The target is the protein component of ribonuclease P from Leptospirillum. The site is an exposed strand, its nearby loops and an adjacent helix, and the binder is a nanobody. Nothing here is measured: structures and outcomes alike are computed.

Target sequence: MKAIPLSRSQIQSLIESPGIKFVCPSFVLLCRLSPEQRLSILVGKKLGKAVNRNRIRRRLRESFRQTDGFPSGEYALMGRSPSLTVPFETLLEQMGDACRTLNRMKA

Starting nanobody: QVQLVETGGGLVQAGGSLRLSCAASGSTFSRYSYGWFRQAPGKEREFVATILSRGGSTYYADSVKGRFTISRDNGKNMVYLQMHSLKPEDTAIYYCAALLGGGVENPAGYDYWGQGTQVTVSS

Structure prediction before any mutation:
Amino acid sequence: MKAIPLSRSQIQSLIESPGIKFVCPSFVLLCRLSPEQRLSILVGKKLGKAVNRNRIRRRLRESFRQTDGFPSGEYALMGRSPSLTVPFETLLEQMGDACRTLNRMKA
Amino acid sequence: QVQLVETGGGLVQAGGSLRLSCAASGSTFSRYSYGWFRQAPGKEREFVATILSRGGSTYYADSVKGRFTISRDNGKNMVYLQMHSLKPEDTAIYYCAALLGGGVENPAGYDYWGQGTQVTVSS
Repeated sequence: MKAIPLSRSQIQSLIESPGIKFVCPSFVLLCRLSPEQRLSILVGKKLGKAVNRNRIRRRLRESFRQTDGFPSGEYALMGRSPSLTVPFETLLEQMGDACRTLNRMKA
Repeated sequence: QVQLVETGGGLVQAGGSLRLSCAASGSTFSRYSYGWFRQAPGKEREFVATILSRGGSTYYADSVKGRFTISRDNGKNMVYLQMHSLKPEDTAIYYCAALLGGGVENPAGYDYWGQGTQVTVSS
């Protein structure tokens, strides 16, 4: 399905006023429910050199993609340093916890 | 299933200190993040503090930052809220809550709740 990124202004709006903010060890997930699915991965320069930042982006994007059941909405995933090094299974677990929590709150 | 029991509430004068405890029973204590929420009469339950699973990162509501400290003892399955410089506005029922994996500020996200403990701060 469509994995359209957020525009710069959409990212700014979501950071300033998220509908839901889920914080876990490896990432922060910001979400505003919407008919369209949009996803951006935010990895600050403080998290390392470009190769490591790209690895974080790939791991977060893939863990999100593999998690069934995220409601339609605008999503920003903000990496935290453990997202580089934890086993991928740990990222999937944390992403699954985020998804379950969002669906609980949506209801 | 997780069961949560809060203790340590009571009457205290403004400027005083109080420590709340939350005993968690059930398996997987380390997988849960814990939050403290409070509800004053006629108001909605509001976020106070959260401590994440793994690593123990903490987050606080602006109104309590610098005065309250959340902590956890994984060996005893206990979560604590240390309160200093208490104000009459802190008067509320304080609730411990558990959420698998992470934390949110909205009480609707939490899986399990304790019964609450009353904190009354007199001027």

Numbering is sequential along each chain, with no antibody scheme. On the target, Ile20 to Cys24 form the strand, Pro25 and Arg80 lie in loops, and the helix presents Asp97, Ala98, Thr101, Arg104 and Met105. Every swap is in the nanobody's binding loops, CDR1 to CDR3. Each design is compared with the parent, the best design so far.

## Design 1

Would you keep or drop Arg54 to Asp with Glu105 to Tyr?

Prediction: Drop it; binding suffers. In CDR2, Asp54 still rests on target Pro25 but loses arginine's salt bridge to target Glu93, which it may repel. In CDR3, Tyr105 only grazes the target strand, where glutamate has no steady contact. The comparison does not separate the two swaps.

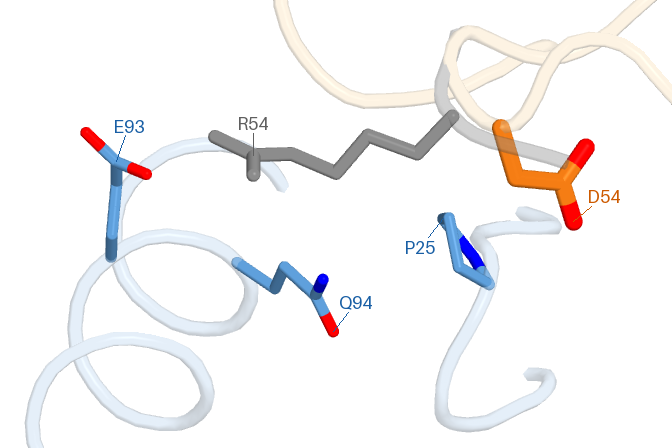
Arg54 to Asp near target Pro25 and Glu93, with the old side chain gray, the new one orange and target residues blue. Here and below, any dashes link polar atoms that lie close in one sampled model; the description keeps to bonds found in a majority of the models.

## Design 2

Is Arg31 to Gly with Leu52 to Glu enhancing, neutral or detrimental for affinity?

Prediction: Strongly detrimental, with no reliable pose. In the parent, CDR1's Arg31 forms salt bridges with target Glu93 and Asp97, and CDR2's Leu52 covers target Val23 and Cys24. Losing the bridges or putting a charge on that nonpolar patch could be responsible.

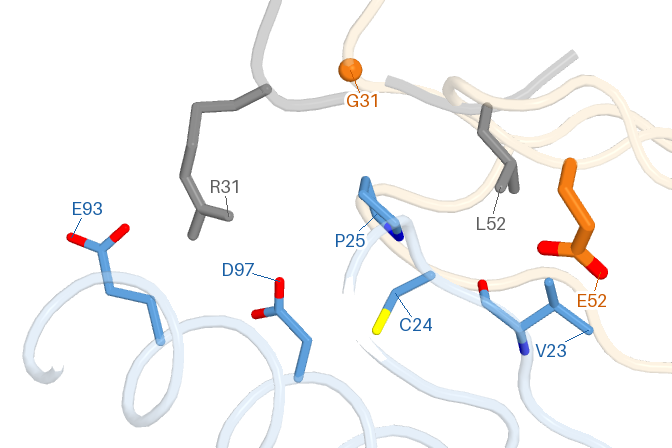
Leu52 to Glu and Arg31 to Gly, with target Val23, Cys24, Glu93 and Asp97.

## Design 3

Is Glu105 to Tyr alone a gain, a loss or neutral for binding?

Prediction: A large loss. The nanobody can no longer be placed with confidence. Glu105 has no steady target contact to lose, so the contacts do not explain this.

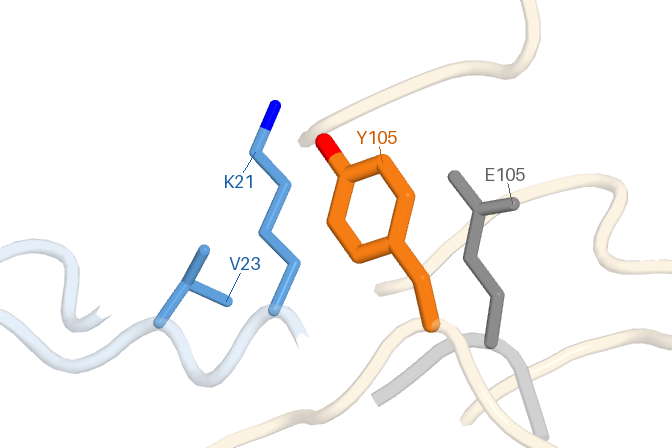
Glu105 to Tyr, with target Lys21 and Val23.

## Design 4

How does Gly109 to Ser change binding?

Prediction: It erodes binding severely and leaves the pose uncertain. Gly109 in CDR3 only brushes target Thr101, Arg104 and Met105. The loop may need glycine's flexibility or small size there.

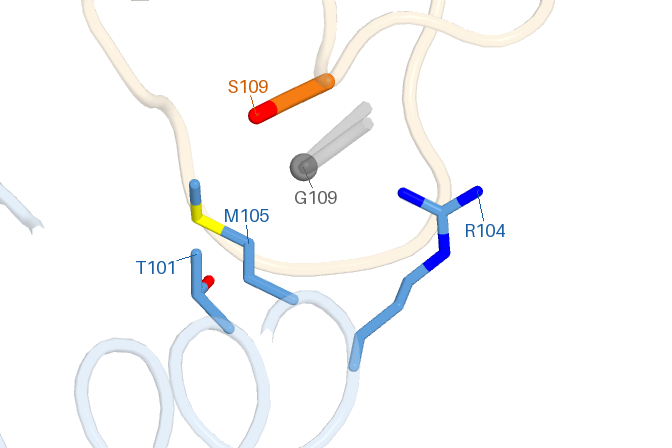
Gly109 to Ser, with target Thr101, Arg104 and Met105.

## Design 5

Would you keep or drop Gly102 to Ile?

Prediction: Keep it; binding improves, and this becomes the parent. Glycine in CDR3 skims the strand, whereas isoleucine reaches target Phe22 and Cys24 there and Gln94, Asp97 and Ala98 on the helix. Its branched, nonpolar side chain probably fills the space between the two. Nanobody Glu105 also gains a backbone hydrogen bond and a salt bridge with target Lys21, while nanobody Arg31 loses its salt bridges.

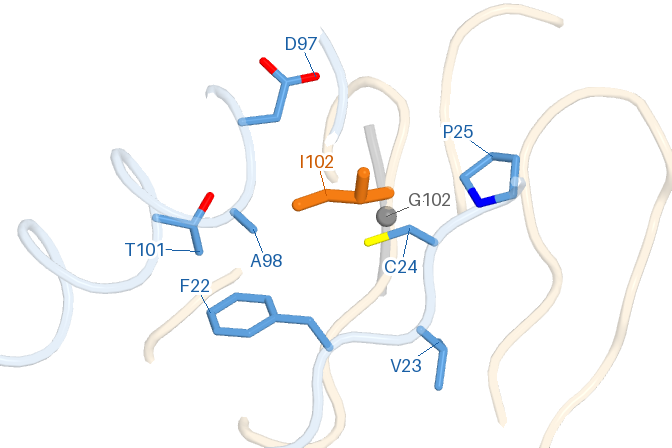
Gly102 to Ile, with target Phe22, Cys24, Asp97 and Ala98.

## Design 6

How would you classify the combined effect of Ser57 to Ile, Tyr59 to Asn and Leu100 to Asn?

Prediction: Strongly detrimental to affinity, with no dependable pose. In the parent's CDR2, Ser57 and Tyr59 hydrogen-bond to target Arg80, and the tyrosine covers target Val23. Leu100 in CDR3 hardly meets target Asp97, so the CDR2 swaps are likelier causes, though none is isolated.

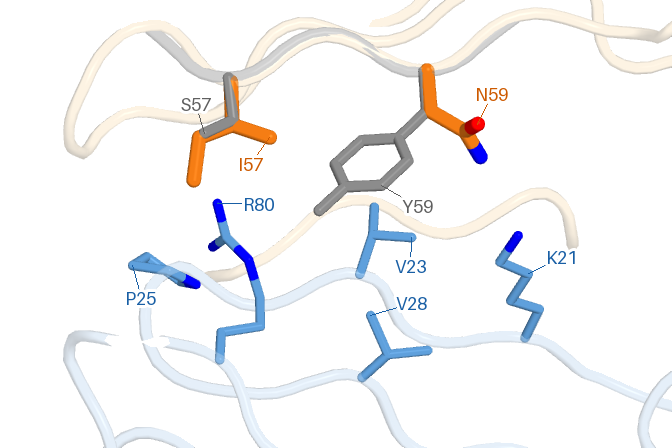
Tyr59 to Asn and Ser57 to Ile, laid onto the parent's pose near target Val23 and Arg80.

## Design 7

Would you label Ser53 to Met a gain, a loss or neutral?

Prediction: Neutral for binding, so the parent stays. Methionine turns a glancing CDR2 contact with target Pro25 into closer packing, apparently to little benefit.

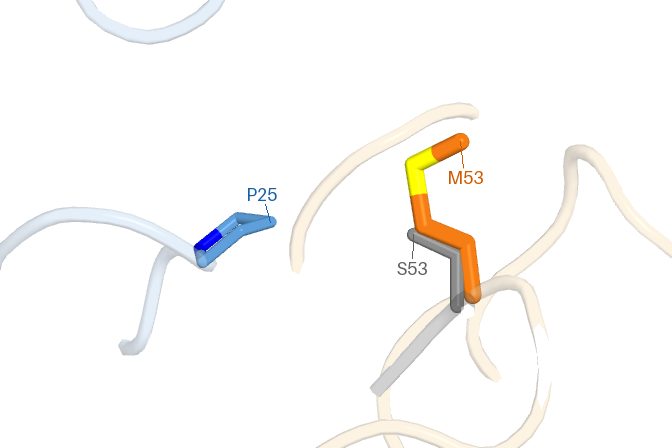
Ser53 to Met beside target Pro25.

## Design 8

What does Ile102 to Leu do to binding?

Prediction: It erodes binding. Leucine still meets target Phe22, Cys24, Asp97 and Ala98 but misses Gln94. Nanobody Leu99 gains contact with target Thr101, while nanobody Glu105 loses its backbone bond and packing with target Lys21. Since leucine and isoleucine are the same size, the position of the branch seems to matter.

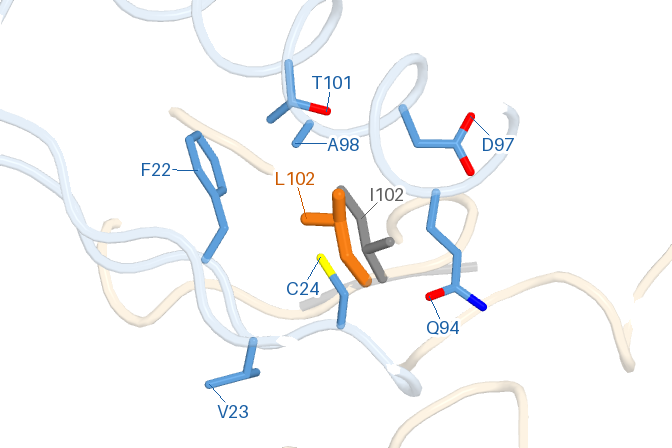
Ile102 to Leu, with target Phe22, Cys24, Gln94 and Ala98.

## Design 9

Would you keep or drop Tyr59 to Phe with Glu105 to Tyr?

Prediction: Keep it; binding improves, giving a new parent. Phe59 stays on target Val23 but gives up the hydrogen bond to target Arg80. Tyr105 loses the salt bridge to target Lys21, retains the backbone bond and lies across both Lys21 and Val23. Nanobody Asn106 gains hydrogen bonds to the backbone of target Gly19 and Lys21, plus contact with Ile20.

Neither swap gets sole credit. Tyr105 fares badly in Design 3, so it may need the loop already seated against the strand.

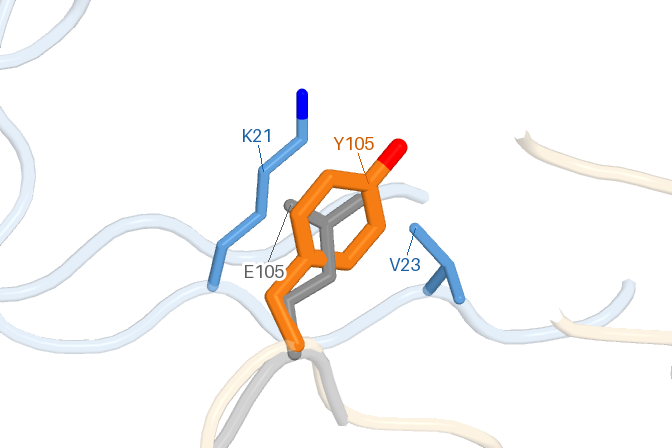
Glu105 to Tyr beside target Lys21 and Val23.

## Design 10

Is Ile102 to Gly enhancing, neutral or detrimental for affinity?

Prediction: Strongly detrimental. Packing against target Phe22, Cys24, Asp97 and Ala98 gives way to a backbone hydrogen bond with Asp97. The pose shifts and nanobody Asn106 leaves target Ile20, suggesting that isoleucine anchors the loop.

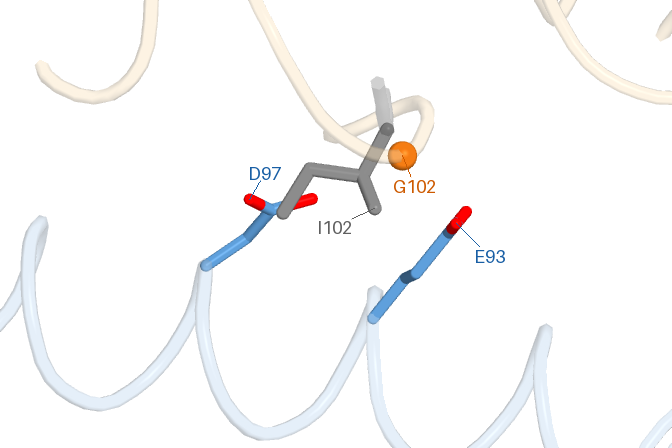
Ile102 to Gly near target Glu93 and Asp97, with the parent laid onto the new pose.

## Design 11

Is Leu52 to Asn a gain, a loss or neutral for binding?

Prediction: A large loss, with no trustworthy pose. Leucine sits against target Val23, Cys24 and Pro25. Asparagine is similar in shape but polar, and is probably a poor match for this greasy surface.

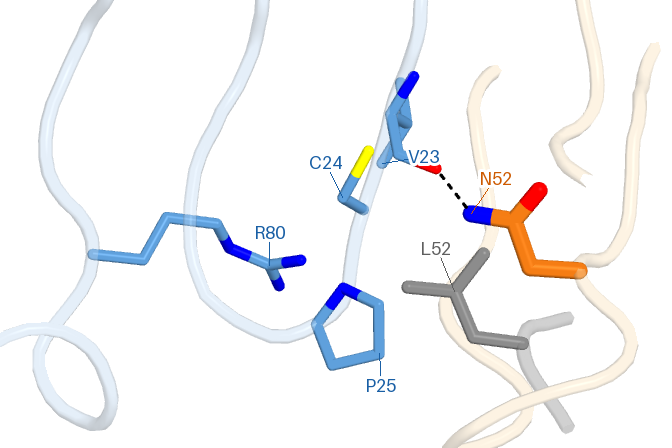
Leu52 to Asn, with target Val23, Cys24 and Pro25.

## Design 12

How do Gly103 to Leu, Asn106 to Val and Ala108 to Gly together change binding?

Prediction: They erode it severely, and no clear pose emerges. In the parent's CDR3, Gly103 pairs backbone to backbone with target Val23, Asn106 bonds to target Gly19 and Lys21, and Ala108 touches target Met105. Leucine may crowd the strand, valine cannot form side-chain hydrogen bonds and glycine offers less packing. Any of these could contribute.

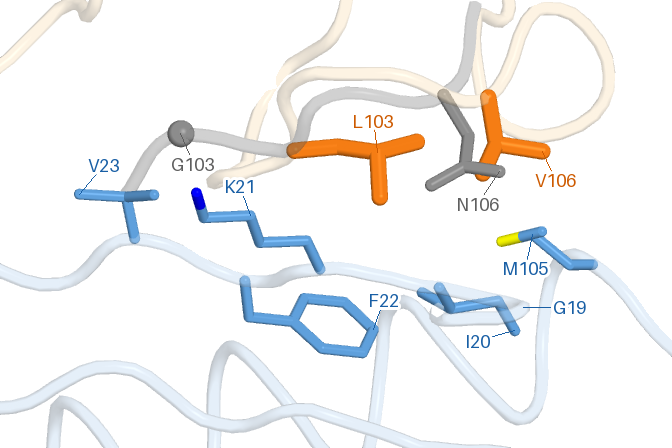
Asn106 to Val and Gly103 to Leu, with target Gly19, Lys21, Val23 and Met105.

## Design 13

Would you keep or drop Leu100 to Phe with Tyr105 to Gln?

Prediction: Either way; binding hardly shifts, and the parent stays. Phe100, like leucine, only grazes target Asp97. Gln105 loses target Val23 but keeps the backbone bond and packing with Lys21, while nanobody Ile102 picks up target Gln94. A ring at nanobody position 105 appears dispensable in this pairing.

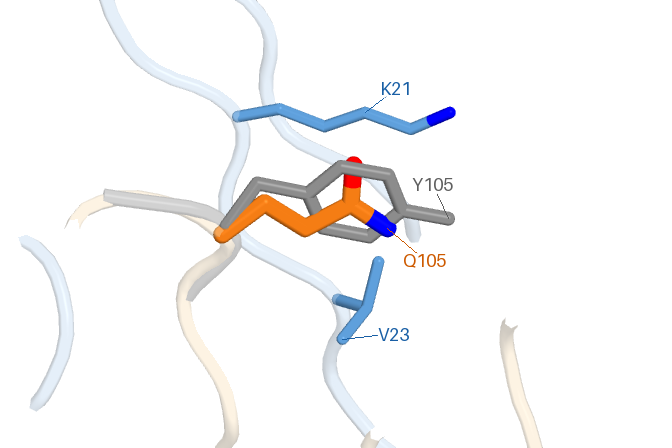
Tyr105 to Gln, with target Lys21 and Val23.

## Design 14

How would you classify the effect of Tyr105 to Trp on affinity?

Prediction: Detrimental. Tryptophan holds on to target Lys21 but loses Val23. Glutamine does the same without an overall penalty, so that loss is an incomplete explanation; the larger ring may fit less easily.

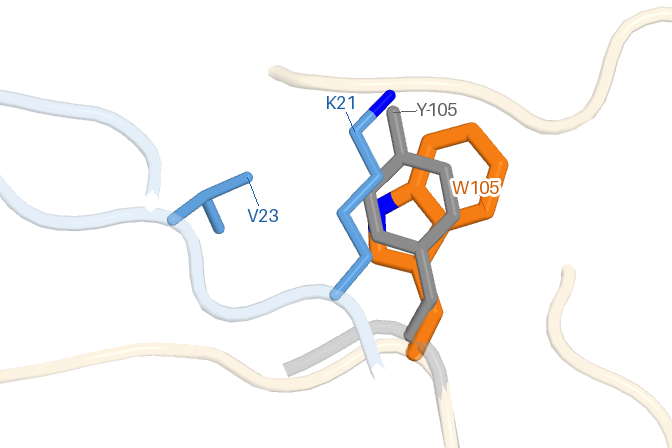
Tyr105 to Trp, with target Lys21 and Val23.

## Design 15

Do Ser57 to Asp, Leu100 to Val and Val104 to Ala make a gain, a loss or no difference?

Prediction: A gain in binding, and all three pass into the new parent. Asp57 replaces a hydrogen bond to target Arg80 with a salt bridge. In CDR3, Val100 remains at the fringe of target Asp97, and the smaller Ala104 still meets target Phe22. Nanobody Asn106 loses contact with target Ile20. The charge pairing is a plausible cause, but no design isolates it.

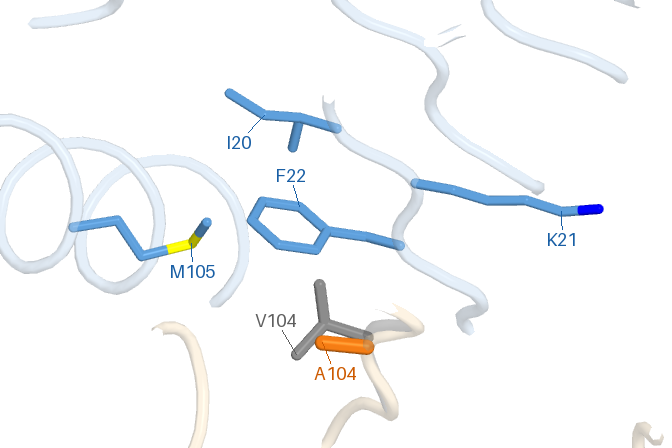
Val104 to Ala, with target Ile20, Phe22 and Met105.

## Design 16

How does Phe59 to Ile change binding?

Prediction: It erodes binding severely. In this parent the ring lies against target Val23 and Arg80, while isoleucine reaches only Val23. A flat aromatic face probably suits the arginine, and a new contact between nanobody Arg54 and target Pro25 does not compensate.

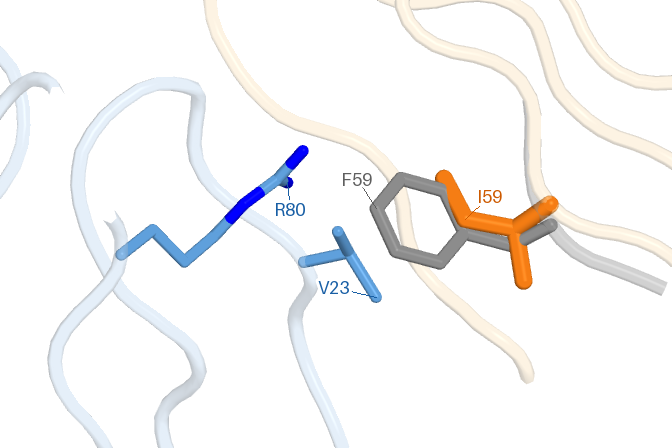
Phe59 to Ile, with target Val23 and Arg80.

## Design 17

Would you keep or drop Ala108 to Thr?

Prediction: Either way; binding is about the same, and the parent stays. Alanine's packing against target Met105 becomes a light touch on Arg104 and Met105, suggesting that this contact carries little weight.

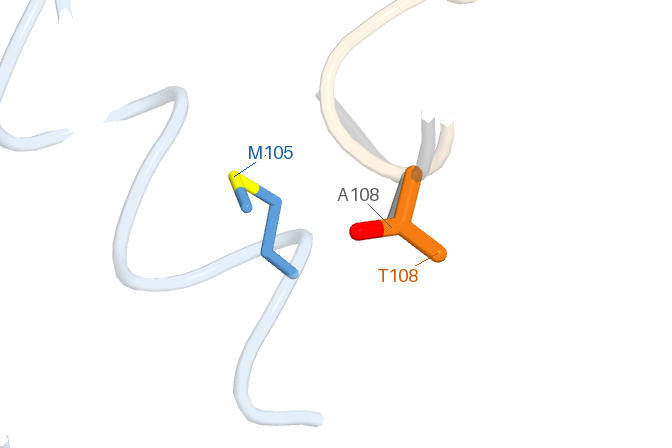
Ala108 to Thr beside target Met105.

## Design 18

Are Asp57 to Asn, Phe59 to Trp and Leu99 to Asp together enhancing, neutral or detrimental?

Prediction: Strongly detrimental to affinity, with the pose in doubt. The swaps remove the charge paired with target Arg80, enlarge the ring beside target Val23 and Arg80, and put a charge where CDR3's Leu99 rests on target Thr101. Their effects cannot be told apart.

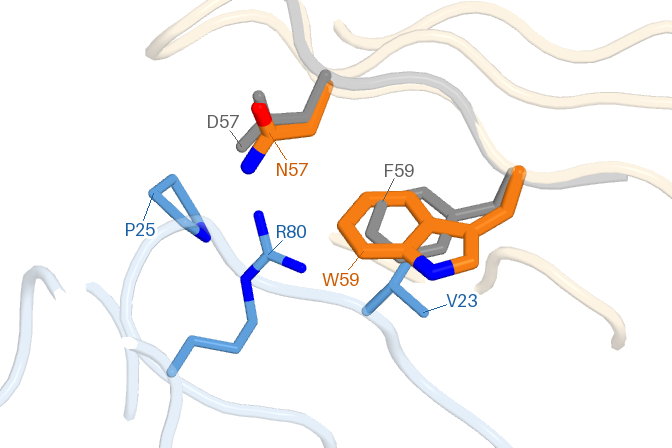
Phe59 to Trp and Asp57 to Asn, laid onto the parent's pose near target Val23, Pro25 and Arg80.

## Design 19

Is Asp111 to Glu a gain, a loss or neutral for binding?

Prediction: A large loss. Asp111 in CDR3 forms a salt bridge with target Arg104; glutamate merely leans on it, and the pose shifts. The charge is unchanged, so the extra length probably upsets the geometry.

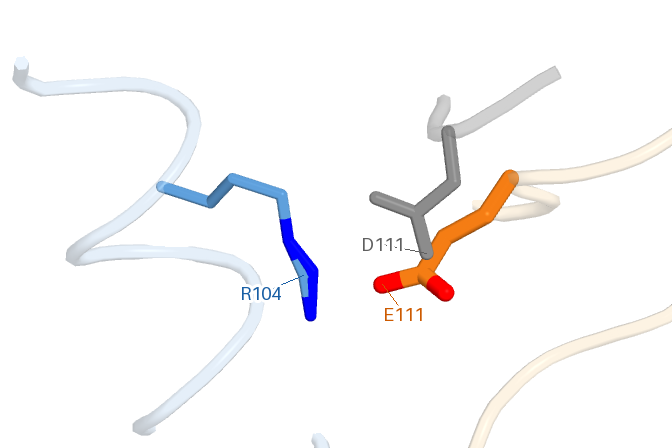
Asp111 to Glu beside target Arg104.

## What does this target want?

Design 15 is the best overall, with a confidently modelled interface and far better predicted binding than the start. It carries Ser57 to Asp, Tyr59 to Phe, Leu100 to Val, Gly102 to Ile, Val104 to Ala and Glu105 to Tyr.

Final nanobody: QVQLVETGGGLVQAGGSLRLSCAASGSTFSRYSYGWFRQAPGKEREFVATILSRGGDTFYADSVKGRFTISRDNGKNMVYLQMHSLKPEDTAIYYCAALVGIGAYNPAGYDYWGQGTQVTVSS

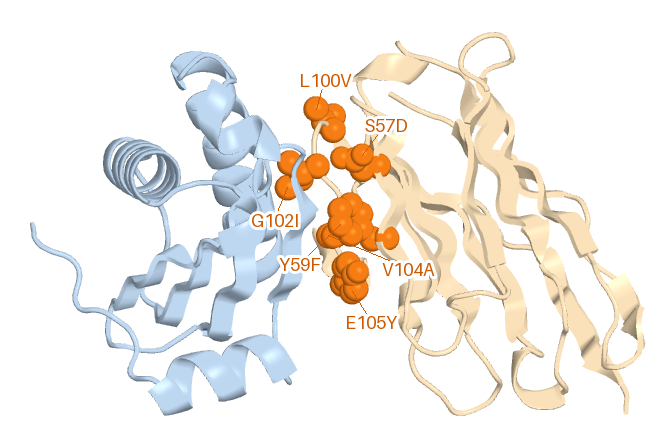
The final complex, with the target pale blue, the nanobody pale orange and side chains that differ from the start as orange spheres.

The predictions favor a CDR3 that sets Ile102 between the target's strand and helix, then follows the strand with backbone hydrogen bonds from Gly103 and residue 105 and side-chain bonds from Asn106. With Ile102 present, tyrosine is accommodated at 105, as is glutamine alongside Phe100. Nanobody Ala104 suffices against target Phe22, nanobody Leu99 covers target Thr101, and the short acid Asp111 pairs with target Arg104.

In CDR2, they favor nonpolar Leu52 on target Val23 to Pro25, with aromatic Phe59 and probably acidic Asp57 at target Arg80. Nanobody positions 53, 100 and 108 appear more forgiving. The predictions argue against a polar residue at 52, isoleucine at 59, glycine or leucine at 102, tryptophan at 105, serine at 109 and a longer acid at 111.